# Tuning a nanobody against a Eubacteriales HPt domain protein

Target, an HPt domain-containing protein from Eubacteriales: MNLEELAGTIQMDLQGTLARFGGSRALLVRFLKKFPQDTTFETLKEAVAAGDDATVERAAHTLKGVAANLGLEPVRAGSDALVTAVRTGRQAEIPALFETLRADYEAAGTAIAALAE

Starting nanobody (VHH): QVQLQESGGGLVQAGGSLRLSCAASGTVKGFYVMGWYRQAPGKQREWVAGIDTEGKRLYADFVKGRFTISRDNAKNTVFLQMNSLKPEDTAVYYCNREYIDDYGLQSPWGKGTQVTVSS

Backbone model:
Amino acid sequence: MNLEELAGTIQMDLQGTLARFGGSRALLVRFLKKFPQDTTFETLKEAVAAGDDATVERAAHTLKGVAANLGLEPVRAGSDALVTAVRTGRQAEIPALFETLRADYEAAGTAIAALAE
Amino acid sequence: QVQLQESGGGLVQAGGSLRLSCAASGTVKGFYVMGWYRQAPGKQREWVAGIDTEGKRLYADFVKGRFTISRDNAKNTVFLQMNSLKPEDTAVYYCNREYIDDYGLQSPWGKGTQVTVSS
Repeated sequence: MNLEELAGTIQMDLQGTLARFGGSRALLVRFLKKFPQDTTFETLKEAVAAGDDATVERAAHTLKGVAANLGLEPVRAGSDALVTAVRTGRQAEIPALFETLRADYEAAGTAIAALAE
Repeated sequence: QVQLQESGGGLVQAGGSLRLSCAASGTVKGFYVMGWYRQAPGKQREWVAGIDTEGKRLYADFVKGRFTISRDNAKNTVFLQMNSLKPEDTAVYYCNREYIDDYGLQSPWGKGTQVTVSS
């Protein structure tokens, strides 16, 4: 799988994402390969299970920012939904929103693992 | 805030060599790539080379083995050895340290150092 195929799989704006990395495919690939090793998602998962809404908001906000810069749009959108749910008092929606985010996060991780560039 | 200072630019004839240095101050926790961009007049800034926190060296395709990035033991200074220089390499070379934190993608860079390659 190359960057173009990855972008098709996860709905990445490849040109806009590359521009953030100075047009460098190598730099973007290096940061993408580091994404699954970040512990933010595990922190978020534990916070959701514990009902720790303050930690849910902080971890989701961090994941949103990382995903946005890496062009991981489904992960960005799912993370944003969690932040919004906490900020607007819709805590009852958090478990379902997290399950949607988990699926998108795992799909991104699988696609990144298949990236051969 | 990360502060970056480049040095080592200058005028050199085609086929010659230059060694650029960049000293960084400030601490970045976690993963980052430190390296070099360049910008020629009328062109967009383009990435040249970098070295990450794990010591992996990355190069743009146009380098083709002519440039080598390295880092001191303290990981505060990176060097770009530029050999077999061509007039096309004429540009301002900017050191940068790229990382993602809670505020997003950060890419501080220095003031730049001019490299001029005459034919």

The site was mostly helical, with hydrophobic target residues F21, L27, F31, V66 and L70 alongside positively charged R20, R30 and K34. Numbering is sequential along each chain rather than by an antibody scheme, and both chains have an F31.

Every structure and binding shift here was computed, and none was checked by measurement. Each variant was built on and compared with the template, meaning the best design up to that point. Changes always refer to the nanobody.

## 1. V33Y

V33, in CDR1, rested against target L27 and F31. In this binder, V33Y was predicted to reduce binding sharply. The variant could not be placed reliably on the target, probably because tyrosine needs more room than this spot offered.

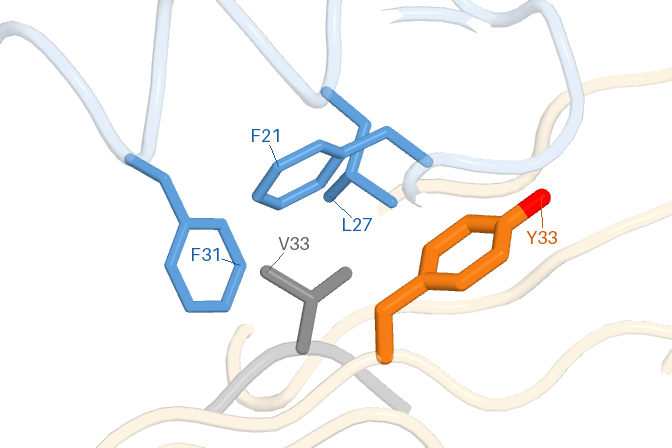
V33Y near target F21, L27 and F31, with the old side chain gray, the new one orange and target residues blue. These views use one predicted model apiece and draw its polar contacts as dashes; only those that persist from model to model count as bonds in the text.

## 2. K56I/E98M

K56 in CDR2 lay against target R30, and E98 in CDR3 against target F31. The predicted outcome for the pair was a gain, and it became the template.

M98 reached target F21, L27 and F31, while I56 only grazed R30. Binder L58 picked up target L27, and binder L105 lost its backbone hydrogen bond to target N69. Methionine plausibly suited the greasy patch better than a carboxylate, and removing lysine may have eased repulsion from R30, but neither change was tested alone.

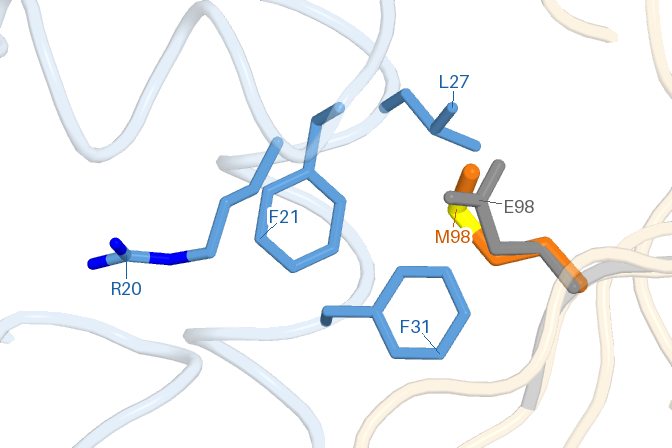
E98M beside target F21, L27 and F31.

## 3. F31E/L105I

Binder F31 in CDR1 touched target R30, F31 and K34, while L105 in CDR3 touched R20, F21 and N69. Predicted affinity for this variant fell steeply.

E31 kept only K34, I105 met N69 and L70, and binder I100 lost target L70. Giving up an aromatic face may have cost more than a charge near lysine could repay, though the branched isoleucine could share the blame.

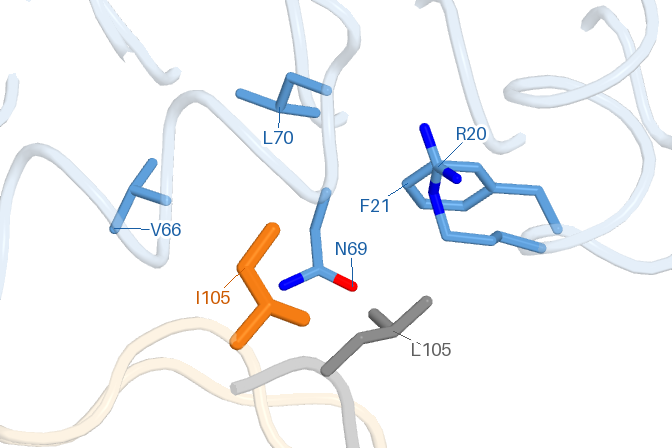
L105I among target R20, F21, N69 and L70.

## 4. F31L

This variant changed only the binder phenylalanine lying across target R30, F31 and K34. Think of F31L as a downgrade to predicted binding. Leucine held target F31 and K34 but missed R30, suggesting that the ring's breadth mattered as well as its hydrophobicity.

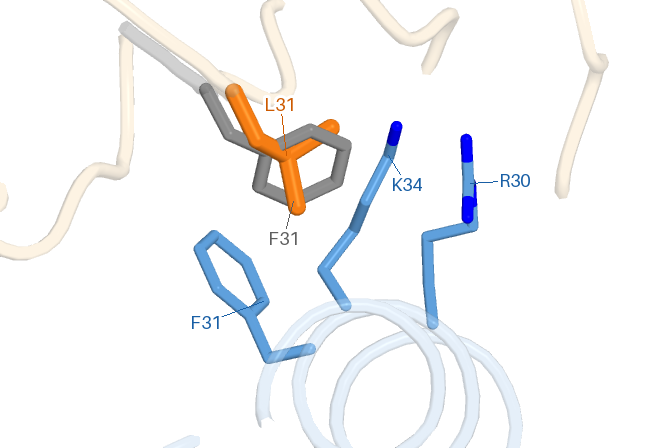
F31L facing target R30, F31 and K34.

## 5. I56Q/I100Y

I56 skimmed target R30, and I100 in CDR3 sat against target F31, V66 and L70. Together, these changes reduced predicted binding.

Q56 hydrogen-bonded to R30, and Y100 kept isoleucine's partners while bonding to the backbone of target F31. Binder W47 and D102 also gained hydrogen bonds, but L58 lost target L27 and L105 lost target R20. Polar groups must shed water to form such bonds, which may explain why they did not pay off.

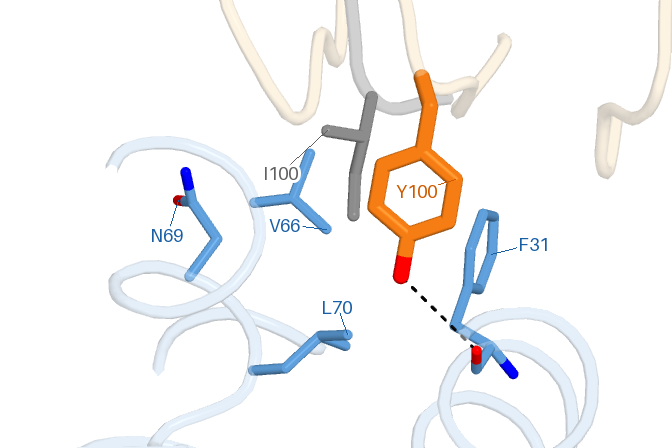
I100Y near target F31, V66 and L70.

## 6. F31L/L58I

Binder F31 spanned target R30, F31 and K34, while L58 in CDR2 met A26, L27 and R30. Against the template, the computed result was a loss.

I58 kept all of leucine's partners, and L31 again missed R30. Framework residues Y37 and W47 gained contacts with target F21 and G22, respectively. Since F31L had lost ground alone, it could account for the result.

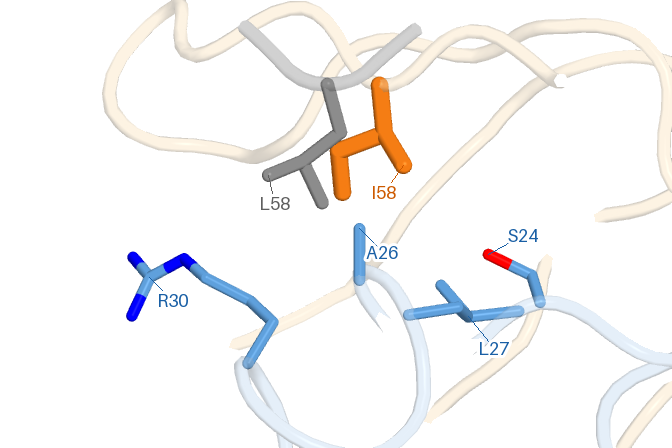
L58I beside target A26, L27 and R30.

## 7. I100F

Binder I100 contacted target F31, V66 and L70. Predicted affinity for I100F went up, making it the new template.

The ring kept those partners and added target F21 and N69, although binder L105 lost target R20. Phenylalanine probably filled this hydrophobic patch more fully. Tyrosine's earlier loss might reflect its hydroxyl or the accompanying I56Q.

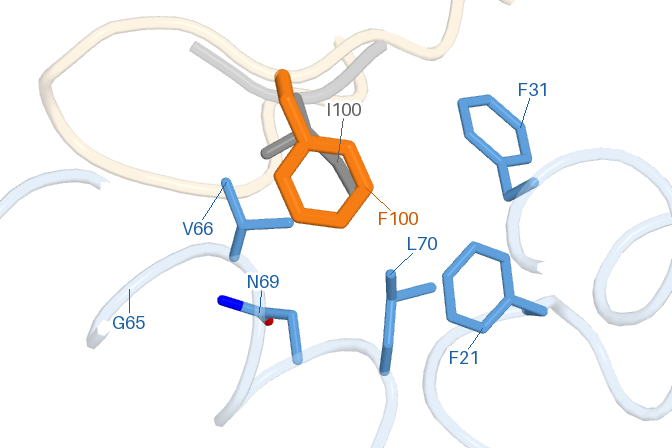
I100F among target F21, F31, V66, N69 and L70.

## 8. V33W/I56E

Binder V33 touched target L27 and F31, while I56 made only glancing contact with R30. This pair was a major downgrade to predicted binding, and no dependable bound structure emerged. Crowding by tryptophan would fit the V33Y result, leaving the effect of I56E unknown.

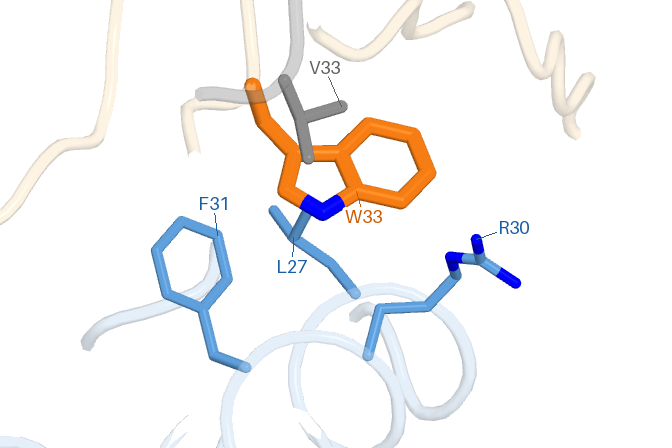
V33W near target L27, R30 and F31.

## 9. L58Q

Binder L58 leaned on target L27 and R30. Here, L58Q was predicted to weaken binding.

Glutamine touched target A26 and hydrogen-bonded to its backbone, but gave up both of those earlier partners. Binder W47 also lost L27. The new bond apparently did not replace the nonpolar packing.

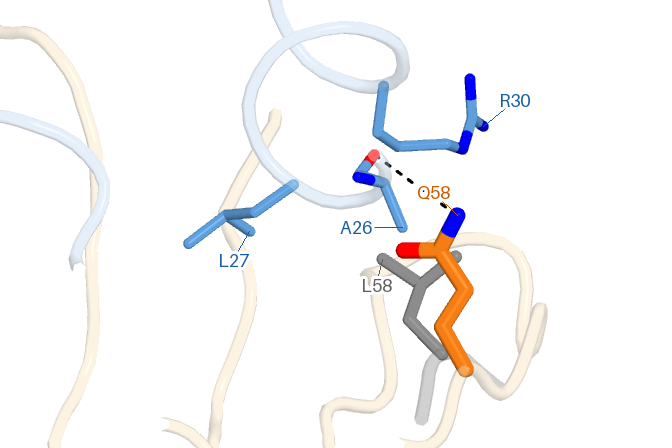
L58Q beside target A26, L27 and R30.

## 10. K29P

K29, in CDR1, had no lasting contact with the target. The predicted outcome for K29P was a wash, so the template stayed. Proline made no lasting contact either, and the loop seemed to tolerate its restricted backbone.

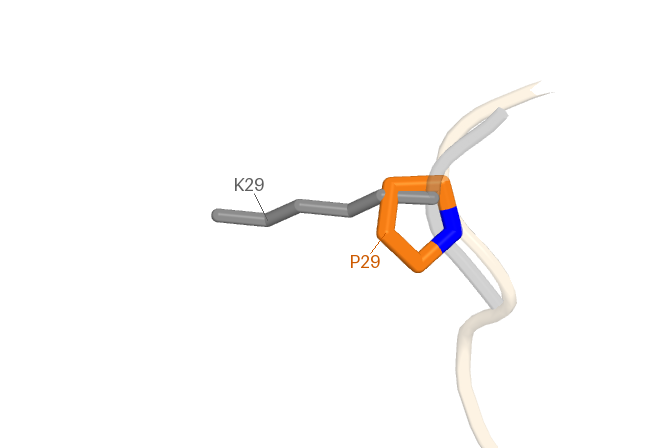
K29P, with no target residue close enough to draw.

## 11. K29P/M34T

Neither K29 nor M34, both in CDR1, steadily touched the target. Predicted affinity for this variant rose, and it became the template.

The new residues made no steady contacts either. Binder Y37 lost target G22, and W47 and L58 lost target L27, so the contacts do not explain the gain. Because K29P alone was neutral, M34T probably mattered, alone or with the proline, perhaps by adjusting the loop's shape.

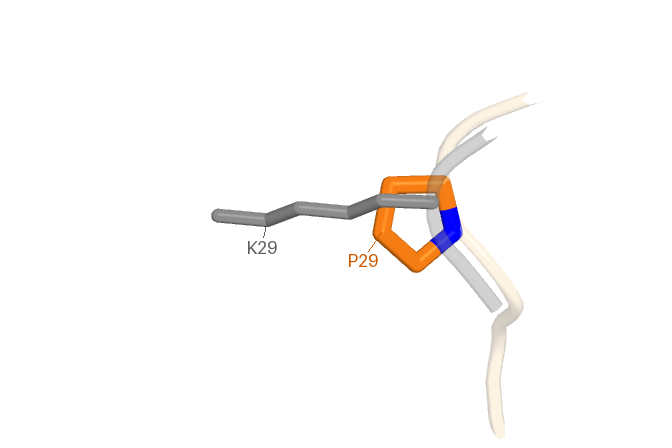
K29P in the double variant, with no target residue near enough to show.

## 12. F31Y/Y99T

Binder F31 covered target R30, F31 and K34, while Y99 in CDR3 just brushed target F31. These changes amounted to a severe downgrade in modelled binding.

Y31 hydrogen-bonded to R30 and kept its other partners, and T99 still brushed target F31. Binder F100 traded target N69 for F35, hinting that CDR3 had shifted. Either change could have been responsible.

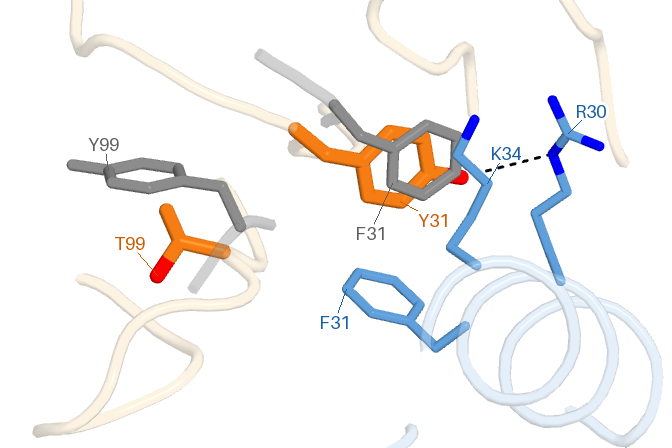
F31Y and Y99T near target R30, F31 and K34.

## 13. F31L

F31L was tried on the updated template, where the binder's ring still met target R30, F31 and K34. In this background, it cut predicted binding sharply. Leucine once more failed to reach R30, supporting the idea that this surface favored a broad ring.

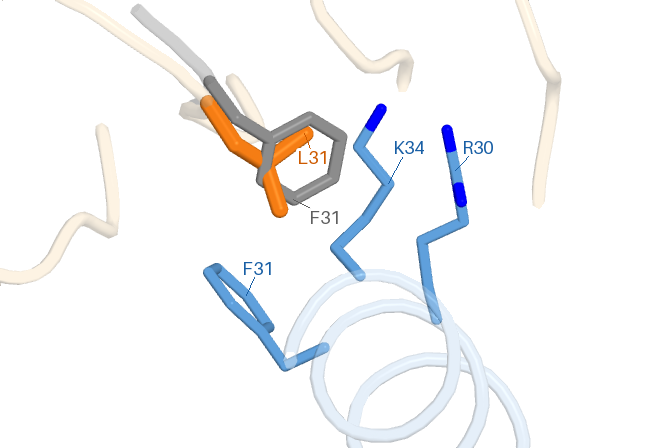
F31L against target R30, F31 and K34.

## 14. F31I/V33Y

Binder F31 touched target R30, F31 and K34, and nearby V33 touched L27 and F31. Relative to the template, the computed outcome was a heavy loss, with no trustworthy binding geometry. V33Y had done the same alone on the starting design, so isoleucine's share was unclear.

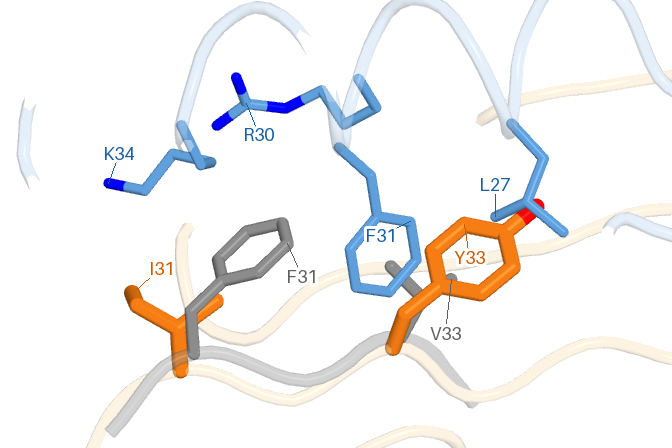
V33Y and F31I laid onto the earlier design's pose, near target L27, R30, F31 and K34.

## 15. Y99D

Binder Y99 was only in fleeting contact with target F31. Predicted affinity for Y99D dropped a long way.

Aspartate touched it just as lightly, but neighboring binder F100 left target N69 and L70 for K34 and F35. A similar shift had accompanied Y99T, so the tyrosine may have helped hold CDR3 in position.

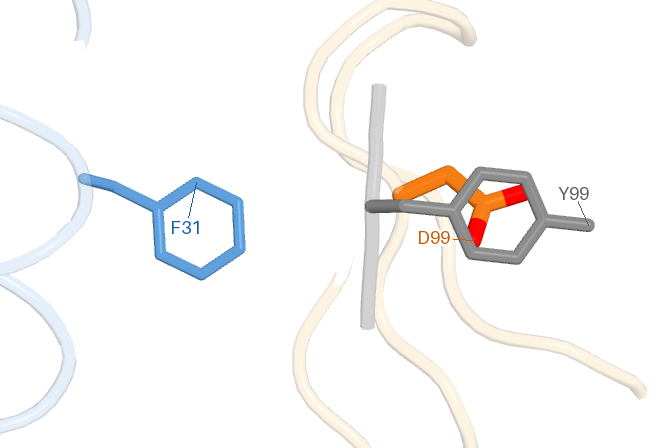
Y99D beside target F31.

## 16. D52Q

D52, in CDR2, formed a salt bridge with target R30. Think of D52Q as a large downgrade to predicted binding. The variant had no reliable placement on the target. Glutamine is neutral and longer, so it probably could not reproduce the charge pairing.

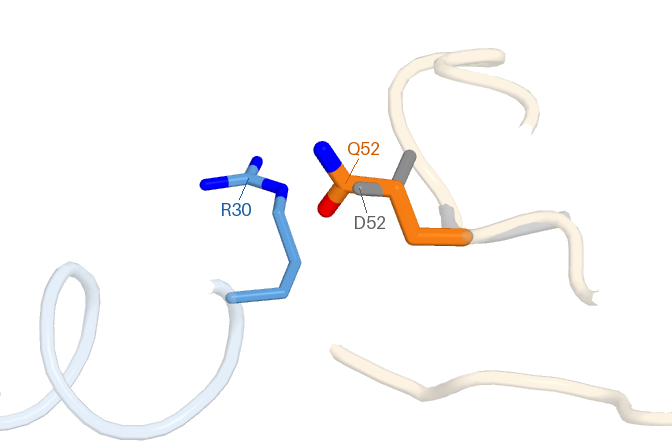
D52Q laid onto the earlier design's pose, next to target R30.

## 17. F31I/F100V

Binder F31 lay on target R30, F31 and K34, and F100 on F31, V66, N69 and L70. The pair greatly reduced predicted binding and left the complex's arrangement uncertain. Swapping both rings for smaller branched side chains likely removed too much packing around target F31.

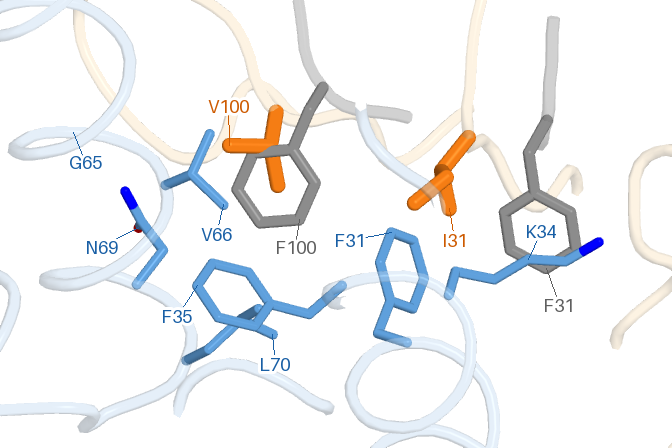
F100V and F31I around target F31, K34, V66, N69 and L70.

## The final design

Variant 11 was the best overall, carrying K29P/M34T/K56I/E98M/I100F. It was predicted to bind far better than the starting nanobody, with a confidently modelled interface.

Final sequence: QVQLQESGGGLVQAGGSLRLSCAASGTVPGFYVTGWYRQAPGKQREWVAGIDTEGIRLYADFVKGRFTISRDNAKNTVFLQMNSLKPEDTAVYYCNRMYFDDYGLQSPWGKGTQVTVSS

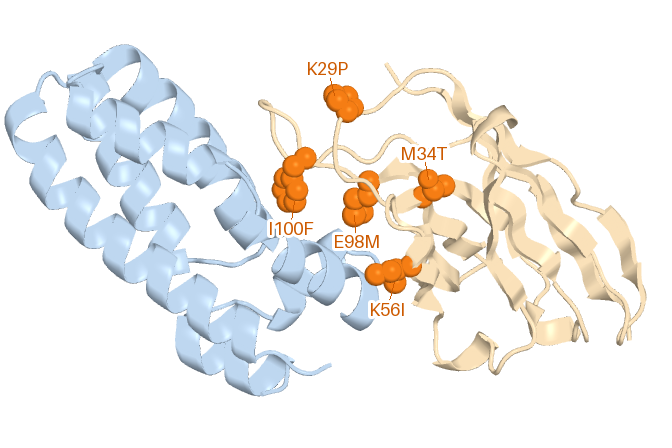
The final complex, with the target pale blue, the binder pale orange and side chains that differ from the start as orange spheres.

## What this target wants

The predictions favored nonpolar coverage around target F31. That meant phenylalanine at binder positions 31 and 100, a compact valine at 33, and methionine at 98, which arrived together with isoleucine at 56. Leucines at 58 and 105 flanked this core.

The target's basic residues were met by binder acids, with D52 paired to R30 and E54 to R30 and K34. Only D52 was tested, and its charge appeared important. Binder residues with little direct contact also counted, as the predictions favored keeping Y99 and adopting T34 alongside P29.

The changes to avoid, by these predictions, were bulky aromatics at binder position 33, loss of the ring at 31 or 99, neutralizing D52, and trading hydrophobic packing for a hydrogen bond at 58.